# Side-chain replacements in a minibinder against a cupin type-2 domain-containing protein

The target is a cupin type-2 domain-containing protein.

Target sequence: MTADQRAAIVLRPGEGRAIDLGNFVMSLKVSGDDTGNAFSLLEAAEPADFGPPMHIHHDCGEAFFVLEGEYRIFVEADEFDCPAGSFIYIPSGLRHGFRVGPLPSRKLNLYAPAAMVGYFDALSAAITSGDVDPARLDEIARANAMEVVGPVPEGYL

Starting binder sequence: MRRRRFIVIRFKNKGLTRRQRRILRRWFEYFRRNYKNFDPDNKYFLYFLYYLQLLGFDFTVYEEEE

The two are predicted to dock like this:
């Protein structure tokens, strides 16, 4: 598709394409188009106590690197406290989720092979339109090989 | 015979704006009409709660038994 993906990409702090998810913004650093589908990378600055339900990525592995604050990360039956500096890699197919700690926190999200940018873009568009229902959110997830499978182990969400 | 279980969503701080209340009413009515049993194991209910977080609602969720 693009034969001109050989240039270095250099971003200063805070730079990247903003993806507005309402209560927070993700910053896209590189997409699959940039990396020849090798990986995608985003930064998320998430509010305290925020978190998704347990879900599975069927077509990629996911890594988190915590930049600031802390996250509680759930993988299958295990739970990990992950303060700034922590790294977690979650292979494709594993049930996982997280909760931001008591203070707003930031992390990098890496998907390998490249994935999930389409999910976040579609979710952003749905939020901006204001005309979305749970079936639409599920459709967006499924289109990006993501499957919601239950609440996090602590019975929240 | 089994007891009914209800999921309660309690919004913290009564300071919901008129816009936020209108959004909640629309979504709750749509969800109620299409999904009669609130259940934490129902992925559509989980999507609803996740969307509320994205819109900046501050709330807690718990179960009650009848």
């Amino acid at each position: 598709m693009t034969a001109d993906q050989r240039a270095a990409i250099v971003l200063r702090p805070g730079e990247g394409r903003a993806i507005d998810l309402g209560n927070f913004v993700m910053s896209l650093k590189v997409s699959g188009d940039d990396t020849g589908n090798a990986f995608s990378l985003l930064e998320a600055a998430e509010p305290a106590d925020f978190g998704p339900p347990m879900h599975i990525h069927h077509d990629c592995g996911e890594a988190f690197f915590v930049l600031e604050g802390e996250y509680r990360i759930f993988v299958e039956a295990d739970e990990f406290d992950c303060p700034a500096g922590s790294f977690i890699y979650i292979p494709s197919g594993l049930r996982h989720g997280f909760r931001v700690g008591p203070l707003p926190s930031r992390k990098l999200n890496l998907y390998a092979p490249a994935a999930m940018v389409g999910y976040f873009d579609a979710l952003s568009a749905a939020i901006t339109s204001g005309d979305v229902d749970p079936a639409r959110l599920d459709e967006i997830a499924r289109a990006n090989a993501m499957e919601v499978v239950g609440p996090v182990p602590e019975g929240y969400l | 015979m089994r007891r009914r279980r209800f999921i309660v969503i309690r919004f913290k701080n009564k300071g919901l704006t008129r816009r936020q209340r209108r959004i909640l009413r629309r979504w709750f009515e749509y969800f109620r009409r299409n999904y009669k049993n609130f259940d934490p194991d129902n992925k559509y209910f989980l999507y609803f709660l996740y969307y509320l977080q994205l819109l900046g609602f501050d709330f807690t969720v718990y179960e009650e038994e009848e």

All structures and binding outcomes described here are computed predictions, not measurements.

## 1. Y30W/Y47H/L54F

Benchmarked against the starting design, the Y30W/Y47H/L54F variant ranks higher for predicted binding and becomes the baseline.

On the binder's second helix, F54 keeps leucine's contacts with target F24, F50, L123 and I127 and its backbone hydrogen bond to N23. It also reaches target L21, so the ring may fill this hydrophobic pocket better. On the same helix, H47 loses target A141 but still hydrogen-bonds to D138. On the first helix, W30 adds a hydrogen bond to target D133. Any of the three could contribute to the gain.

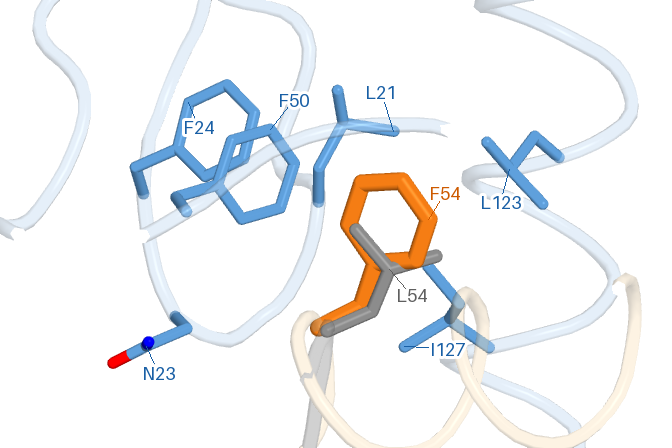
L54F with target L21, N23, F24, F50, L123 and I127, showing the old side chain in gray, the new one in orange and the target residues in blue. Throughout, dashed lines are the polar contacts of just the one model drawn; the discussion ignores those that don't recur across predictions.

## 2. W30S/L46M/H47V/Q53W

W30S/L46M/H47V/Q53W is predicted to leave the binder holding the target far less tightly, so the baseline stays.

The variant cannot be placed reliably on the target, leaving only the old contacts to reason from. Serine removes the ring that lies against target D133 and P134, and valine cannot make histidine's hydrogen bond to target D138. Bulky tryptophan replaces a glutamine that bonds to the backbone of target G51. Several supports may fail together.

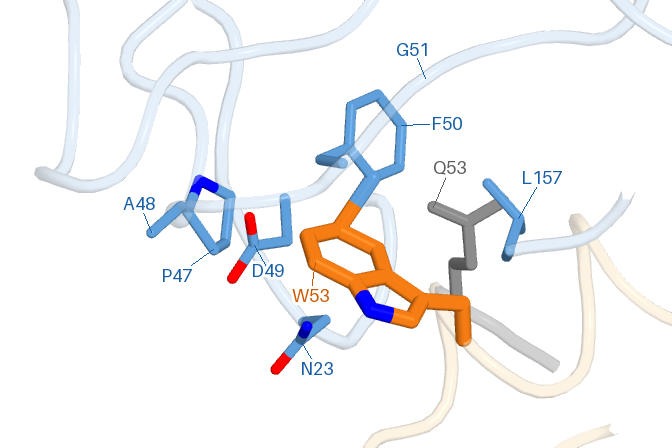
Q53W with nearby target residues, including N23, D49, F50 and G51.

## 3. F31H/Y44N/H47M

For the binder carrying F31H/Y44N/H47M, the modelled association is disfavored relative to the baseline, and the replacements are dropped.

All three positions give something up. Binder H31 loses phenylalanine's contact with target P134, while N44 touches P134 but no longer A135 or D138. Binder M47 still lies against target L137 and V148, without a hydrogen bond to D138. Thinner coverage of this target helix is a plausible cause.

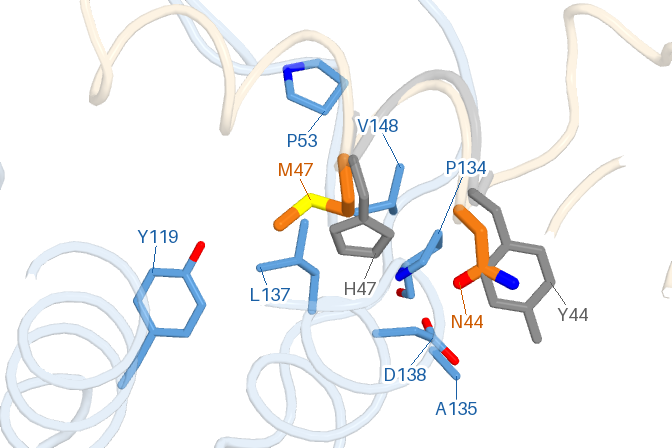
H47M and Y44N with target residues including P134, A135, L137, D138 and V148.

## 4. R19N/H47F/F59Y

Predicted binding strength for R19N/H47F/F59Y is lower than for the baseline, which is retained.

Binder F47 keeps histidine's packing partners and adds target A141, but its ring has no donor for the hydrogen bond to D138. That bond may matter more than extra bulk. The other replacements cannot be excluded, although binder R19 only grazes target I127 and position 59, on the second strand, has no lasting contact.

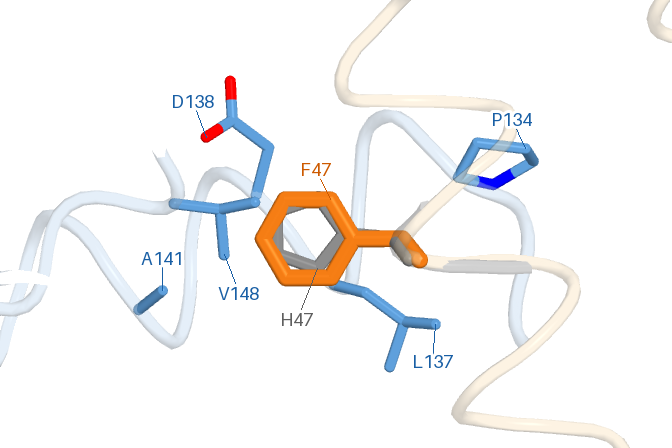
H47F with target P134, L137, D138, A141 and V148.

## 5. R19Q/L46R/F59I

Against the baseline, R19Q/L46R/F59I ranks far lower for predicted binding and is set aside.

Binder L46, on the second helix, covers a nonpolar patch formed by target P53, V148, G150 and P151. Arginine touches only the two prolines and brings a positive charge with no salt-bridge partner, which may be costly. Neither Q19 nor I59 of the binder contacts the target consistently, though they could affect the binder's own fold.

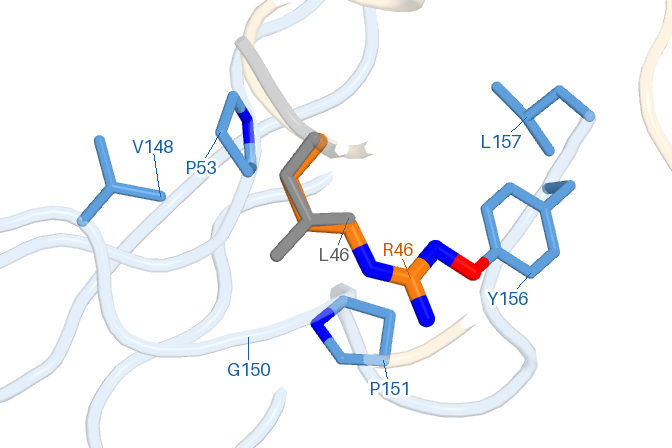
L46R with target P53, V148, G150, P151, Y156 and L157.

## 6. W27F/Y50Q/Y51F

W27F/Y50Q/Y51F is expected to leave binding about as tight as before, and the baseline is unchanged.

On the first helix, binder F27 keeps tryptophan's packing but loses its hydrogen bond to the backbone of target V132. On the second, Q50 retains target P52 and P53 while releasing F50 and G51, and binder F51 adds target A126. Binder P40 and D41 gain hydrogen bonds to target Y156, so gains and losses may cancel.

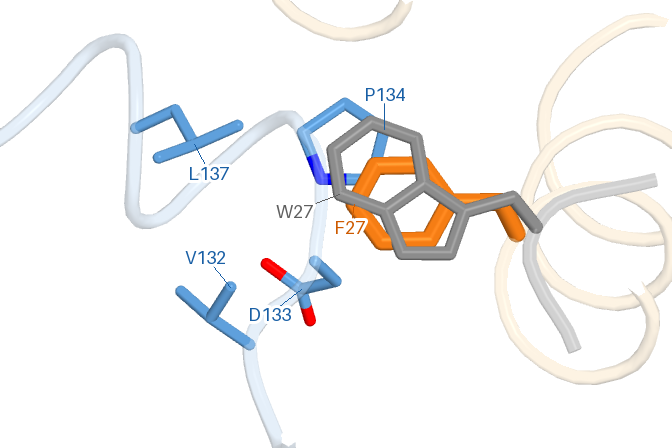
W27F with target V132, D133, P134 and L137.

## 7. K43H/Y44E/V61M

With K43H/Y44E/V61M, the computed association is less favorable than the baseline's, so the variant is discarded.

Binder K43, on the second helix, forms a salt bridge with target D138. Histidine, usually neutral, offers a hydrogen bond instead, and neighboring E44 puts a negative charge close to that same aspartate. Both changes point to poorer electrostatics. Binder M61 simply keeps valine's contact with target L157.

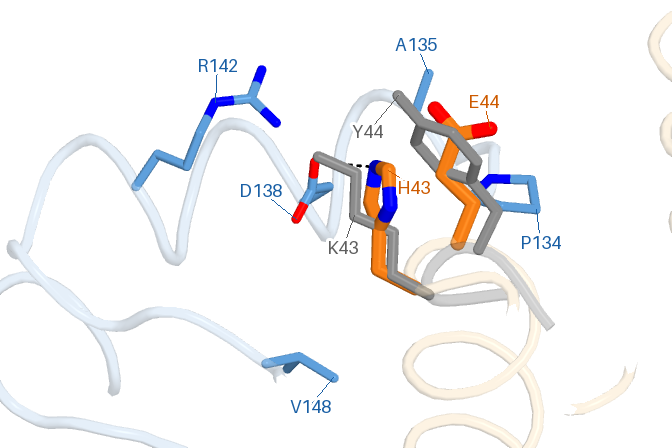
Y44E and K43H with target P134, A135, D138, R142 and V148.

## 8. R19Y/K43S/L55D

Modelled binding for R19Y/K43S/L55D seems weaker than for the baseline, which stands.

Binder S43 touches target V148 but loses D138 altogether, again suggesting that the salt bridge is useful. Binder positions 19 and 55 lose their faint contacts with target I127, and aspartate is also a poor helix former. New contacts from binder P40, D41 and L46 to target Y156 apparently do not compensate.

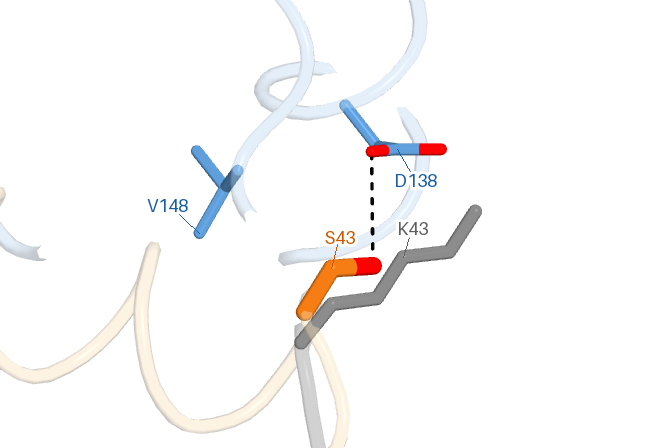
K43S with target D138 and V148.

## 9. R19H/W27F/Y50M

Compared with the baseline, R19H/W27F/Y50M ranks higher for predicted binding, and all three replacements are carried forward.

Binder M50 touches only target P52 and P53, F27 gives up the hydrogen bond to target V132 and the contact with L137, and H19 has no stable partner. Elsewhere, binder I7 and D41 pick up target Y156, and binder K43 reaches target V148.

Variant 6 also has W27F, with glutamine against the same prolines. Nonpolar methionine may suit their rings better, but the two variants also differ at binder positions 19 and 51.

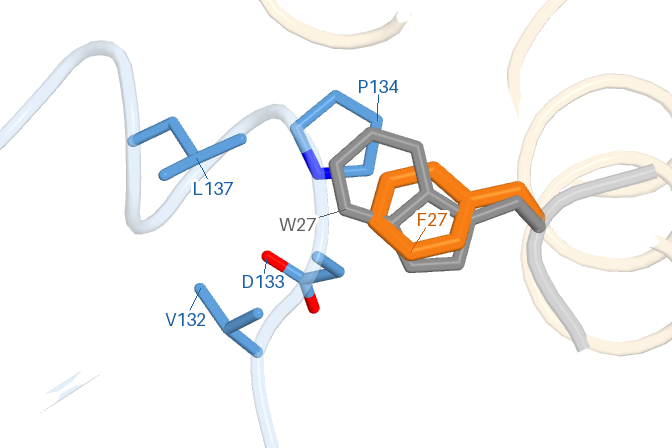
W27F beside target V132, D133, P134 and L137.

## 10. R26I/P40M/K43Q/M50D

R26I/P40M/K43Q/M50D is predicted to loosen binding greatly and is not kept.

No trustworthy arrangement of the complex emerges. In the baseline, binder R26 hydrogen-bonds to the backbone of target G130 and V132, and loop residue P40 rests on target Y156. The variant replaces both, removes the charge that pairs with target D138, and puts a carboxylate where methionine meets two prolines. Any of these could hurt.

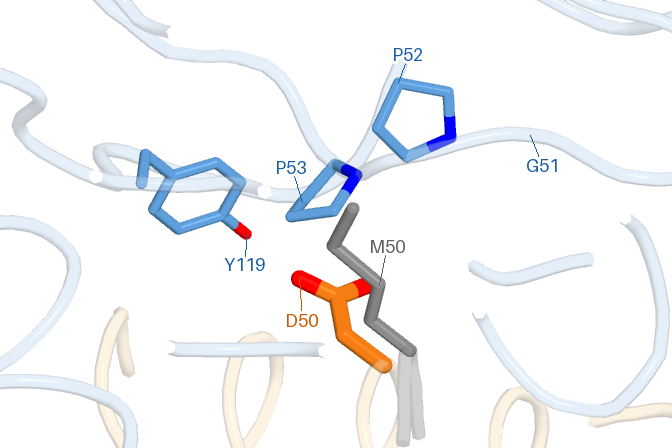
M50D, with the variant laid onto the earlier design's pose, beside target G51, P52, P53 and Y119.

## 11. W30P/K43R/Y51I

For the binder carrying W30P/K43R/Y51I, predicted association is disfavored, so the baseline remains.

Binder P30 loses tryptophan's contacts with target D133, P134 and A135. Proline also lacks the backbone NH that a helix uses for hydrogen bonding, making it the likeliest cause. Binder R43 preserves the salt bridge to target D138, while I51 shifts from target I127 toward D133 and P134. Their separate effects are unknown.

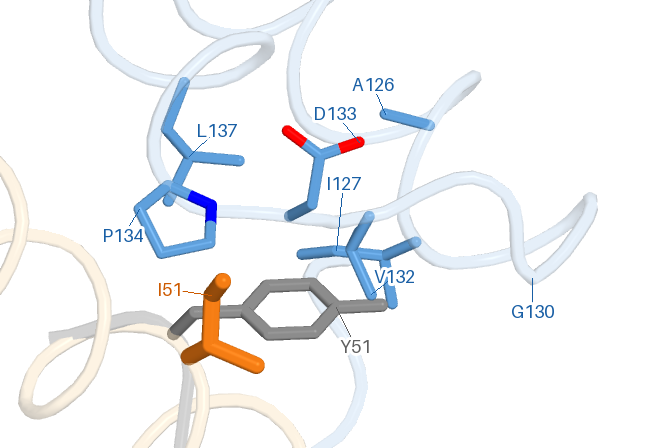
Y51I with target residues including I127, V132, D133, P134 and L137.

## 12. I7T/L46E/L49R

Computed binding strength for I7T/L46E/L49R seems about level with the baseline, and the variant is not adopted.

All three positions lose contact with target Y156. Binder E46 also loses target V148 but keeps P53, G150 and P151. Binder R49 hydrogen-bonds to the backbone of target G51, despite lying near positively charged R99, and binder Q53 gains a bond to the backbone of target D49. These bonds may offset the lost packing. In this setting, at least, a charge at position 46 is tolerated.

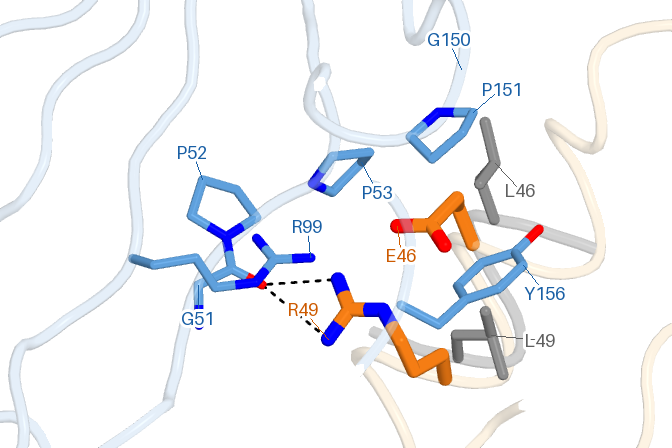
L46E and L49R with target G51, P52, P53, R99, G150, P151 and Y156.

## 13. F31H/Y44G/Q53S

Benchmarked against the baseline, F31H/Y44G/Q53S ranks far lower for modelled binding and is dropped.

The complex is too uncertain for new contacts to be read. As in variant 3, two rings that cover target P134 are replaced. Here glycine may also destabilize the binder's second helix, and serine is probably too short to reproduce glutamine's hydrogen bond to the backbone of target G51.

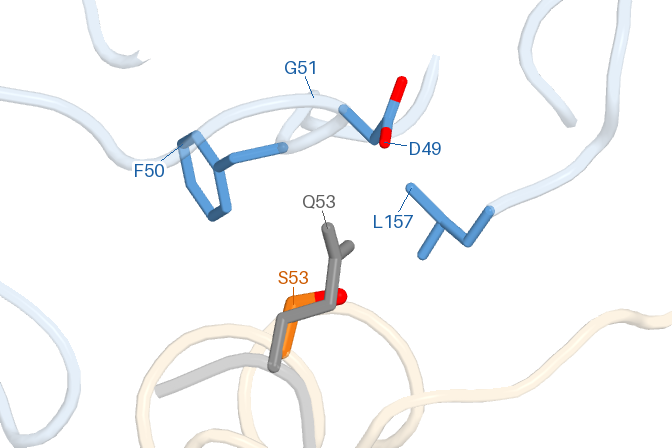
Q53S with target D49, F50, G51 and L157.

## 14. I23V/Y35P/Y51M/F57L

I23V/Y35P/Y51M/F57L is expected to leave the binder holding the target more tightly, and it becomes the baseline.

Binder M51 meets target I127, V132 and L137, just as tyrosine does, and its flexible chain may fit this aliphatic surface more easily. Binder V23 only brushes target G130, and loop residues P35 and L57 make no persistent contact. Elsewhere, binder H19 gains a hydrogen bond to the backbone of target I127 and F27 regains target L137, while binder W30 and D41 lose hydrogen bonds. The contacts alone do not explain the gain.

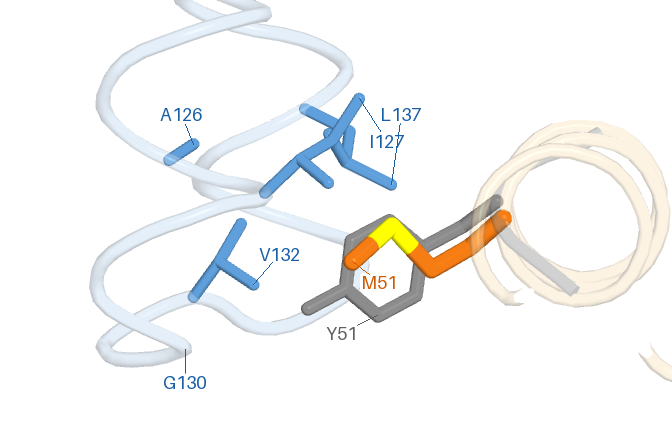
Y51M with target A126, I127, G130, V132 and L137.

## 15. F27H/L49F/M51V

With F27H/L49F/M51V, the modelled association is roughly on par with the baseline, which stays in place.

Binder H27 trades contact with target L137 for a hydrogen bond to the backbone of V132. The shorter V51 reaches only target L137, while binder F49 gains target Y156. The first helix also adds contacts with target T128 and G130, perhaps helping to balance the losses.

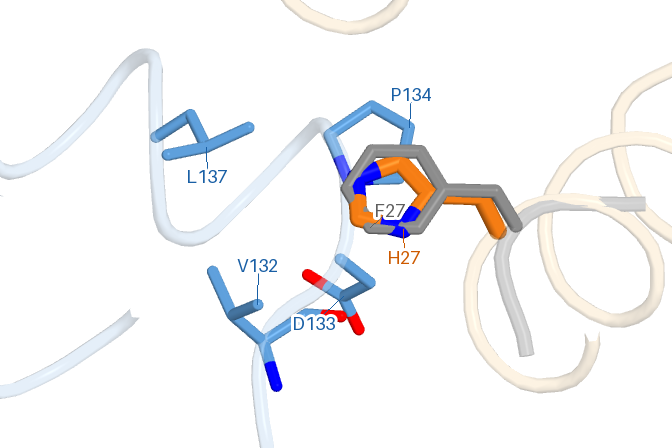
F27H with target V132, D133, P134 and L137.

## 16. H19M/K43E/L49A

Predicted binding strength for H19M/K43E/L49A is far below the baseline's, and the replacements are discarded.

Reversing the charge at binder position 43 creates a salt bridge with target R142 but sets a carboxylate beside D138. Together with variants 7 and 8, this suggests that D138 is the more valuable partner. Binder M19 also exchanges the hydrogen bond to target I127 for contact with G130, which may add to the loss, while binder A49 touches target Y156.

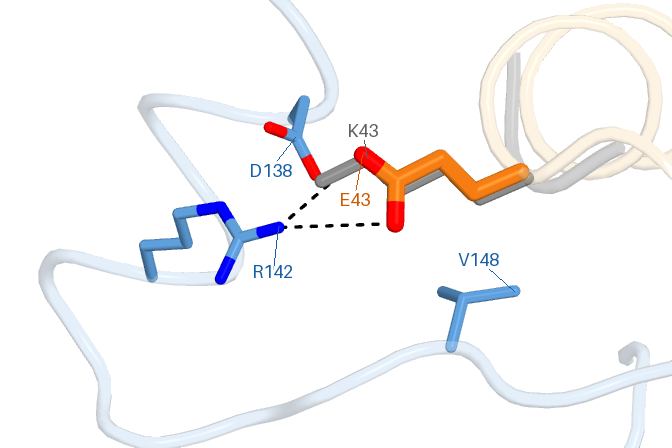
K43E with target D138, R142 and V148.

## 17. W30Q/F59Y/E63W

Set against the baseline, W30Q/F59Y/E63W ranks far lower for computed binding and is not kept.

Binder Q30 loses the packing on target D133, P134 and A135, and binder H19, F27 and K43 also shed contacts. New interactions from binder W63 and R5 to target E154 do not rescue it. Losing the broad ring is a plausible cause, although binder Y59, which has no regular target contact, also appears in the lower-ranked variant 4.

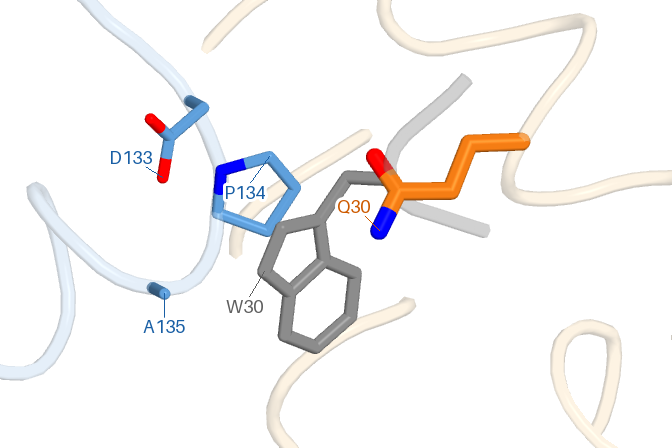
W30Q with target D133, P134 and A135.

## The final design and what this target wants

The best design is variant 14, which is predicted to bind far better than the start. In total it carries R19H/I23V/W27F/Y30W/Y35P/Y47H/Y50M/Y51M/L54F/F57L.

Final sequence: MRRRRFIVIRFKNKGLTRHQRRVLRRFFEWFRRNPKNFDPDNKYFLHFLMMLQFLGLDFTVYEEEE

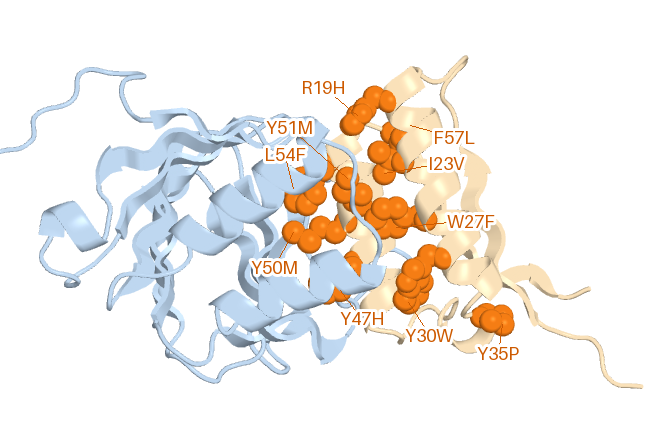
The whole final complex, with the target in pale blue, the binder in pale orange and side chains that differ from the start as orange spheres.

Because every variant combines replacements, preferences at single positions are inferences. Along the binder's second helix, the predictions favor nonpolar side chains: F54 in the pocket around target F24 and L123, M50 on target P52 and P53, M51 against target I127, V132 and L137, and L46 by target V148 and P151. They also favor aromatic rings at binder positions 27, 30, 31 and 44 around target P134.

The favored polar contacts are more specific. Target D138 is best served by a positive charge at binder position 43 and a hydrogen-bond donor at 47, and the backbone of target G51 by binder Q53. Binder positions 27, 49, 50 and 51 accept some variety.

The predictions argue against acidic residues facing target D138, arginine at binder position 46, aspartate at 50, proline or glycine within the contact helices, and loss of the large rings at 30, 31 and 44. Extra contacts near target E154 and Y156 do not appear to make up for losses at these central positions.